The binder, a nanobody, covers a largely helical surface of a DUF4286 domain-containing protein from Bacteroidota, where several glutamates surround a small hydrophobic patch and an adjoining loop. All structures and binding effects described here are computational estimates that experiments would have to confirm.

Target sequence: MILYNVTTSLDPEIEDQWVSYMQQTHMPEVMATGFFVKSQLCRLLNEEDNGITYASQYYCVSLEQLEEYQQLAAPGLIQEMEKHFGGRYASFRTMLEVLG

Starting binder sequence: QVQLVESGGALVQPGGSLRLSCAASGFTFETLSYRWYRQAPGKEREWVAGIILSNGEISYEDSVKGRFTISRDDARNTVYLQMNSLKPEDTAVYYCAKLVRIKRGRVVLYWGQGTQVTVSS

Co-folded model of the target and the binder:
Amino acid sequence: MILYNVTTSLDPEIEDQWVSYMQQTHMPEVMATGFFVKSQLCRLLNEEDNGITYASQYYCVSLEQLEEYQQLAAPGLIQEMEKHFGGRYASFRTMLEVLG
Amino acid sequence: QVQLVESGGALVQPGGSLRLSCAASGFTFETLSYRWYRQAPGKEREWVAGIILSNGEISYEDSVKGRFTISRDDARNTVYLQMNSLKPEDTAVYYCAKLVRIKRGRVVLYWGQGTQVTVSS
């Protein structure tokens, strides 16, 4: 099982809009691609961060399937995010193997 | 009207073989991949096999590698899943799915209605 973790730092003024977009539009559309079995949105509670940071997390059966998602589906989803919030967020992606 | 229709599901003994077919019709969007999924009773639907149309790359879930083969017939608009050496744990409803790119580059998976495969002694 692969955990695709997207850590996103937000400008404070877009937090409410971005969380709503993630929950109502972006994450459902990621799930609708059929590449992931589960998803969740988490807020980073570390108070040393000057920004506002979230983790959107998606579970995939294999690295091969995650690479297919990134090839076939991710570009359009990223483009729509940039259209709504471009210049007001930054994302960092990690691919984790779930050991237990 | 877009449609995916699976056929070929049956009751079969362990060690047996089945060939599933999926006929696609009404699609005008660019197809990116054909995929097979299955759902056992009380479990979540899981990916089984797929073929990427742009490069012909084929992939399988680990438990079916070497036993299942995905293929396609473009002239008939049909995708197949050849299932050999069937086991009781392969018992599920099998779904054909078509990954398409629609407006604004959005990618969506369309589902068939499913066909029942039962492997029982």

Numbering runs sequentially along each chain, not by an antibody scheme. Initially, binder Arg35 and Ser59 make polar contacts with target Glu68, while binder Leu99 rests on target Thr33, Phe35 and Leu72. The framework also takes part, through binder Tyr37 and Trp47. Each mutant is made from, and compared with, the best design so far.

The first mutant changes leucine 53 to tyrosine and glutamate 57 to lysine, and computed binding goes up. Neither CDR2 position had a stable contact, but Lys57 now grazes target Glu64, so the charge reversal may suit this acidic neighbourhood, although its effect is not isolated. Both replacements are kept.

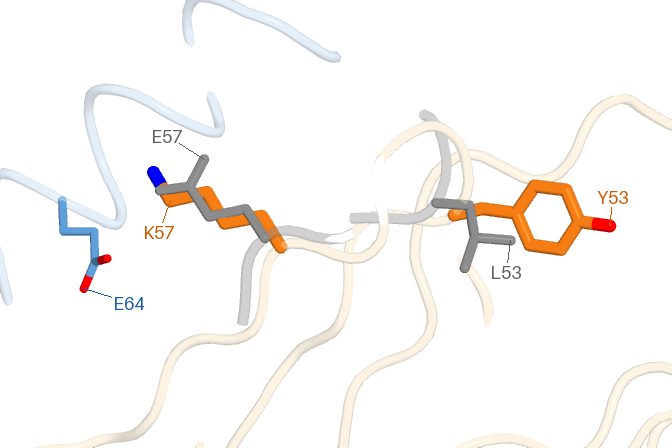
Glutamate 57 to lysine and leucine 53 to tyrosine, with old side chains gray, new ones orange and target Glu64 blue. In every panel, a dashed line is a polar contact in that particular model; the text counts only contacts that most of the models share.

Replacing arginine 35 with leucine and valine 107 with tyrosine has a strongly negative predicted effect, leaving no reliable binding arrangement. In CDR1, Arg35 lay against target Phe35, hydrogen-bonded to Gln65 and formed a salt bridge with Glu68. Leucine can supply neither polar interaction, and Tyr107 may also crowd target Ala73.

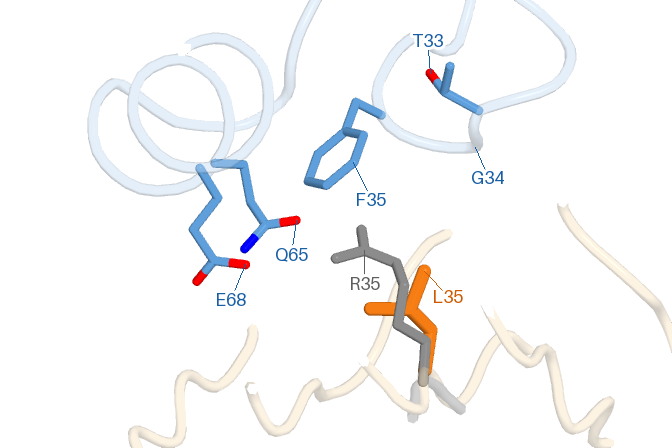
Arginine 35 to leucine, overlaid on the earlier pose, beside target Phe35, Gln65 and Glu68.

With glycine 56 to asparagine, arginine 101 to glutamate and leucine 109 to alanine, computed binding is essentially unchanged. Position 56 stays free of contacts, and position 101 loses its hydrogen bond to the backbone of target Leu72. Position 109 trades packing against target Thr33 for a backbone hydrogen bond with Ala32. Gains and losses may cancel, and the replacements are not kept.

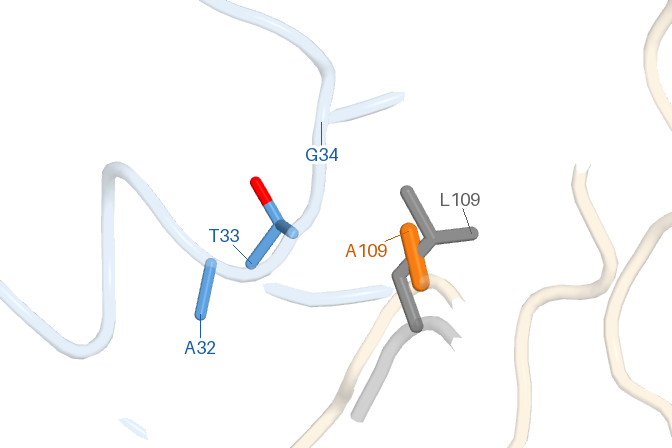
Leucine 109 to alanine, near target Ala32, Thr33 and Gly34.

Serine 59 to alanine scores far below the best design so far, and the binder can no longer be placed with confidence. This CDR2 serine hydrogen-bonded to target Gln65 and Glu68. Since alanine lacks only the hydroxyl, those bonds appear central to the interface.

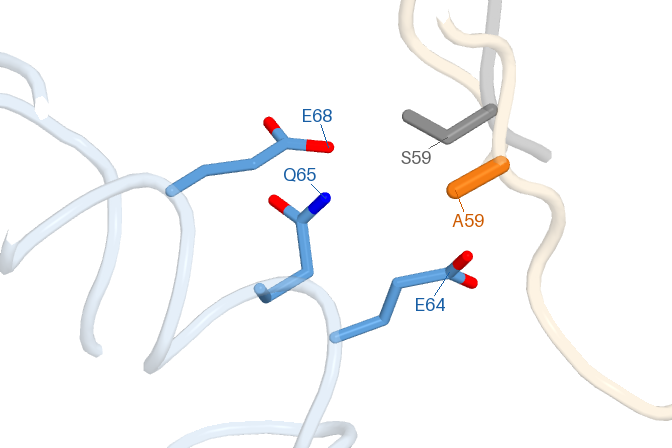
Serine 59 to alanine, facing target Glu64, Gln65 and Glu68.

Valine 107 to leucine sends computed binding sharply down, with no dependable model of the complex. The valine, in CDR3, sat against target Ala73. Leucine is also hydrophobic but reaches further, which suggests that space beside this helix is tight.

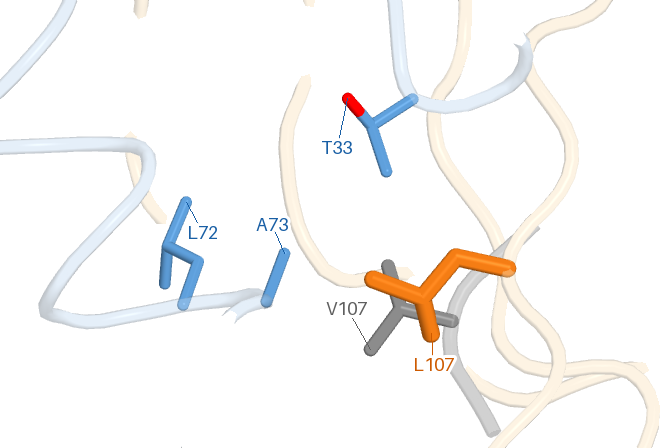
Valine 107 to leucine, with target Thr33, Leu72 and Ala73.

For serine 33 to leucine with arginine 101 to aspartate, the predicted effect is strongly negative and the binder's placement uncertain. Ser33 only brushed target Leu72, whose backbone accepted a hydrogen bond from binder Arg101. An earlier mutant tolerated an acidic residue at 101, so bulk at 33 is the likelier cause, though this is unproven.

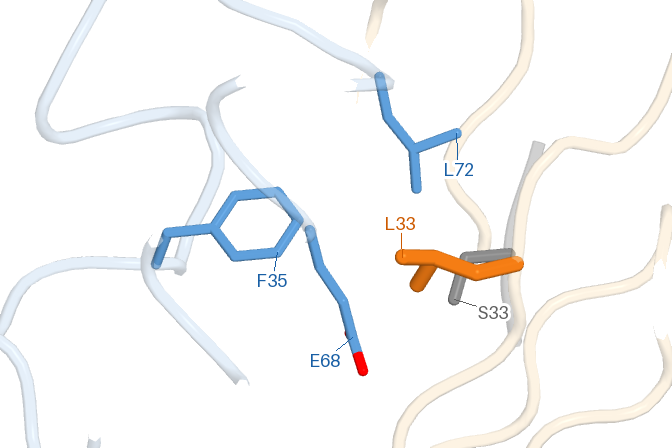
Serine 33 to leucine, near target Phe35, Glu68 and Leu72.

Changing leucine 99 to asparagine and glycine 105 to glutamine brings computed binding down. Asn99 hydrogen-bonds to the backbone of target Thr33 but gives up the leucine's packing on Thr33, Phe35 and Leu72, and binder Arg35 loses its salt bridge. Gln105 makes fuller contact with target Gly76, apparently too little to offset putting a polar group on the hydrophobic patch.

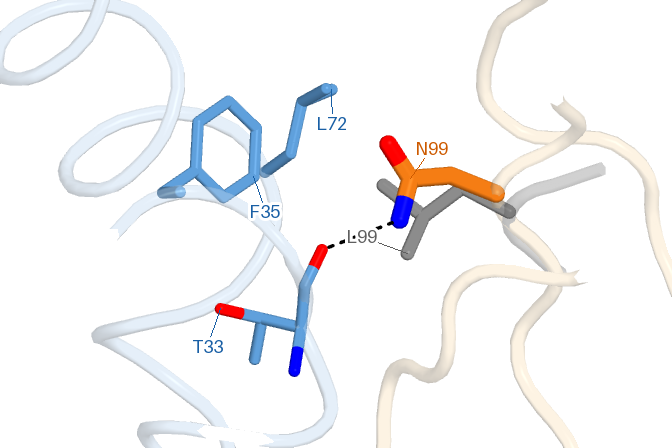
Leucine 99 to asparagine, among target Thr33, Phe35 and Leu72.

A mutant carrying serine 33 to phenylalanine and isoleucine 52 to glycine scores far below the best design so far and yields no trustworthy complex. Glycine removes the CDR2 side chain that leaned on target Glu68, while phenylalanine puts a large ring where serine just reached target Leu72. Either could be responsible.

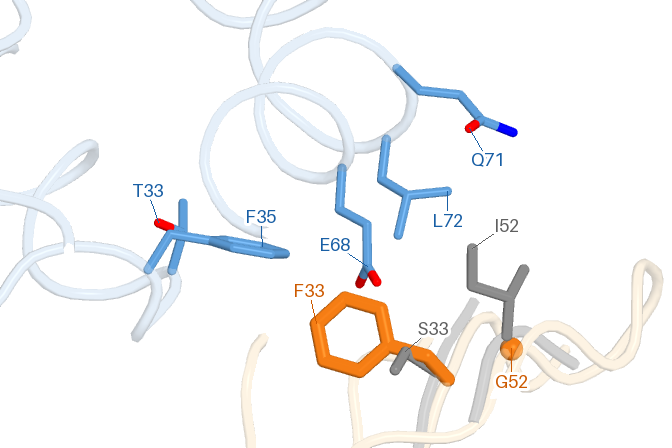
Serine 33 to phenylalanine and isoleucine 52 to glycine, overlaid on the earlier pose, near target Phe35, Glu68 and Leu72.

When arginine 35 to isoleucine is paired with arginine 106 to leucine, computed binding goes far down and the binding geometry is unresolved. The arginines formed salt bridges with target Glu68 and Glu29, respectively. Hydrophobic side chains presumably leave these carboxylates without their partners.

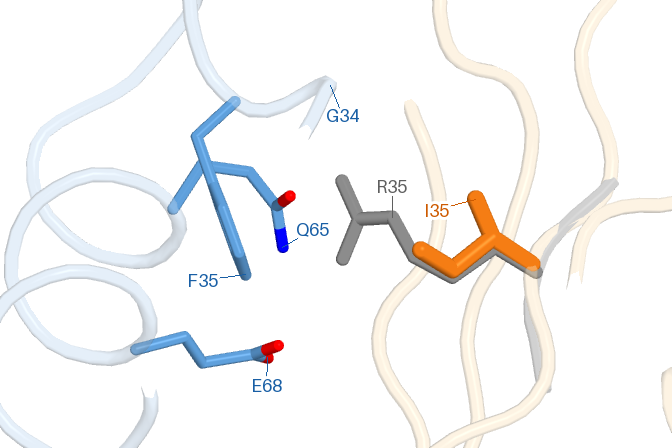
Arginine 35 to isoleucine, overlaid on the earlier pose, with target Phe35, Gln65 and Glu68.

Arginine 35 to isoleucine with arginine 104 to lysine also has a strongly negative predicted effect, again without a reliable placement. Arg104 only skimmed target Glu80, and lysine preserves its charge, so suspicion falls mainly on the loss of Arg35 and its polar bonds.

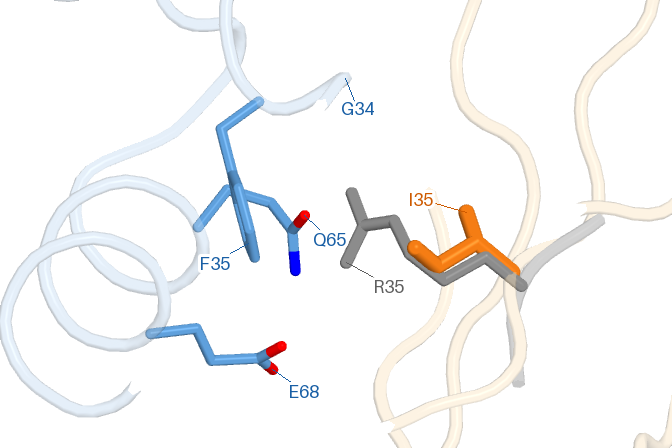
Arginine 35 to isoleucine, superposed on the earlier pose, beside target Gly34, Phe35, Gln65 and Glu68.

Together, serine 59 to leucine, arginine 101 to lysine and arginine 106 to lysine drive computed binding steeply down, and no convincing complex emerges. The lysines keep the charge, though perhaps not the arginines' bonds to target Leu72 and Glu29. Leucine, like alanine earlier, lacks the hydroxyl that engaged target Gln65 and Glu68, which could be explanation enough.

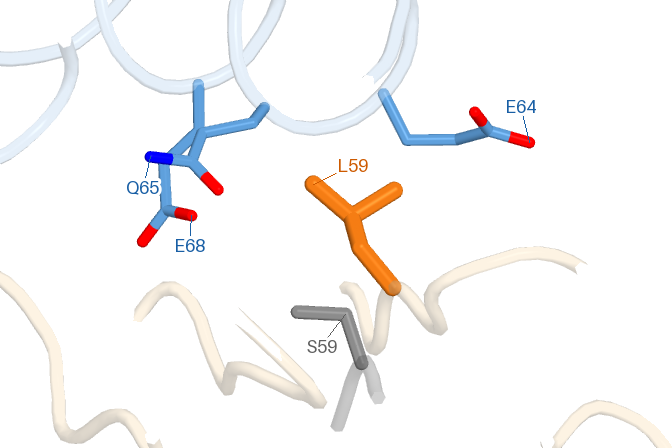
Serine 59 to leucine, facing target Glu64, Gln65 and Glu68.

Valine 107 to alanine scores above the best design so far and is carried forward. Alanine still contacts target Ala73, while binder Ile52 gains packing against target Leu72, and binder Arg104 against target Glu80. Given the result with leucine, a smaller side chain here probably lets the binder settle more closely.

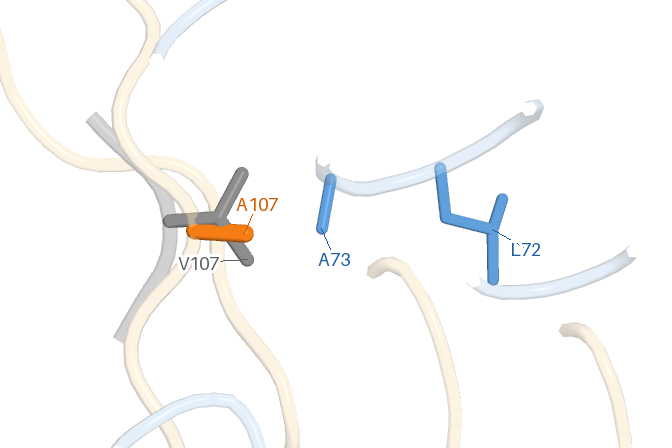
Valine 107 to alanine, beside target Leu72 and Ala73.

The predicted effect of lysine 103 to proline with arginine 104 to glycine is positive, and both are retained. Position 103 has no lasting contact before or after. Arg104 had by now both packing and a salt bridge with target Glu80, whereas glycine merely grazes target Gln79. The contacts do not explain the gain, which may reflect a change in CDR3 conformation.

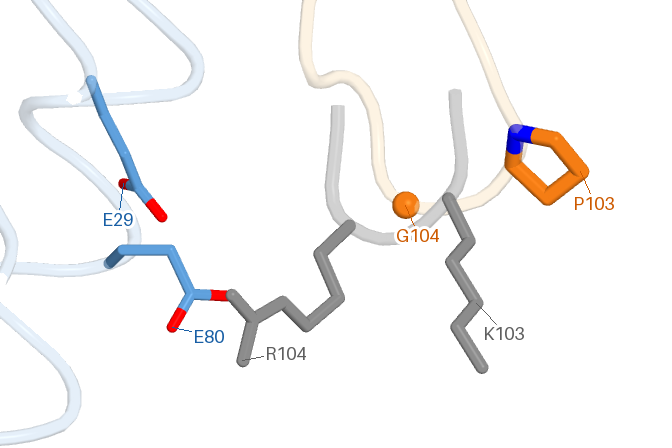
Arginine 104 to glycine and lysine 103 to proline, with target Glu29 and Glu80.

With tyrosine 34 to methionine, glycine 56 to asparagine and isoleucine 58 to lysine, computed binding goes up, and all three are kept. None of the new residues holds a stable contact, and the faint touch of Ile58 on target Glu64 disappears. Binder Ser59 recovers a hydrogen bond to target Glu68, so the benefit may be indirect.

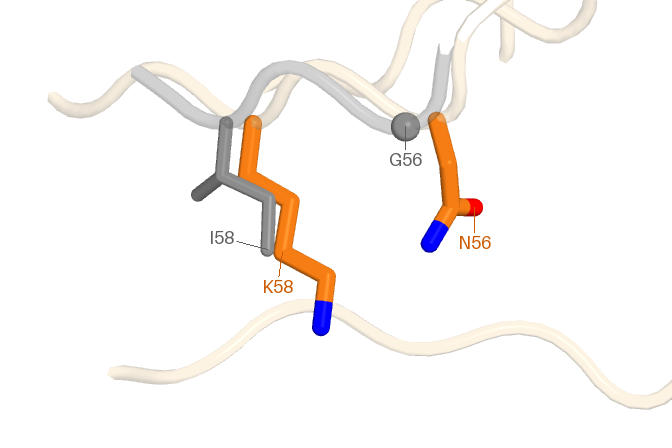
Isoleucine 58 to lysine and glycine 56 to asparagine, with no target residue near enough to be drawn.

Combining lysine 57 to threonine with leucine 109 to valine gives a mutant that scores far below the best design so far. By this stage Lys57 lay along target Glu64 and formed a salt bridge with it. Threonine does neither, and binder Ser59 loses its bond to target Gln65. Val109 still meets target Thr33, making the lost lysine the more plausible cause.

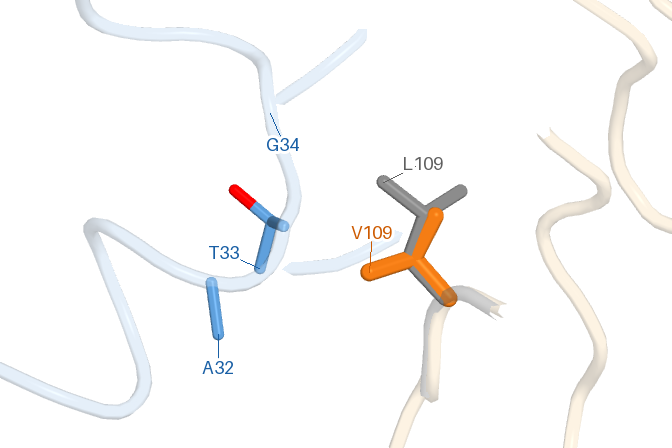
Leucine 109 to valine, near target Ala32, Thr33 and Gly34.

Arginine 101 to methionine, glycine 105 to glutamine and alanine 107 to isoleucine have a strongly negative predicted effect. Met101 loses the hydrogen bond to the backbone of target Leu72, and Gln105 only brushes target Gly76 and Gln79. Ile107 remains against target Ala73, but binder Arg106 parts from target Glu29, consistent with extra bulk displacing the loop.

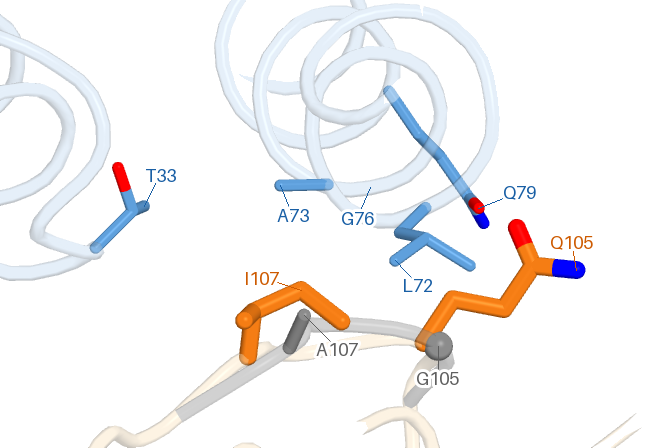
Alanine 107 to isoleucine and glycine 105 to glutamine, near target Ala73, Gly76 and Gln79.

The best design overall carries Met34, Tyr53, Asn56, Lys57, Lys58, Pro103, Gly104 and Ala107. It scores far above the starting design, and its interface is predicted with confidence.

Final binder sequence: QVQLVESGGALVQPGGSLRLSCAASGFTFETLSMRWYRQAPGKEREWVAGIIYSNNKKSYEDSVKGRFTISRDDARNTVYLQMNSLKPEDTAVYYCAKLVRIPGGRAVLYWGQGTQVTVSS

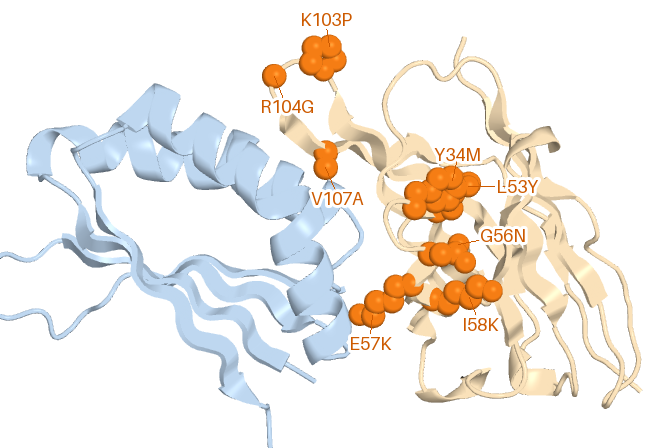
The final complex, with the target pale blue, the binder pale orange and side chains that differ from the start as orange spheres.

Against this target, the predictions favor a polar core in which binder Arg35 and the hydroxyl of Ser59 both engage target Gln65 and Glu68. Next to it they favor hydrophobic cover, with binder Leu99 on target Phe35 and Leu72, and binder Ile52 on target Glu68 and Leu72. Framework Tyr37 and Trp47 add contacts but are never varied. At the edges, positive side chains appear to suit the glutamates, pairing binder Lys57 with target Glu64 and binder Arg106 with target Glu29, although the salt bridge to target Glu80 is dispensable. Binder position 107, opposite target Ala73, does best with a side chain as small as alanine.

The predictions most directly disfavor removing the hydroxyl at binder position 59 or enlarging position 107. On the evidence of combined replacements, they also disfavor hydrophobic residues at 35, bulky ones at 33 and a polar one at 99.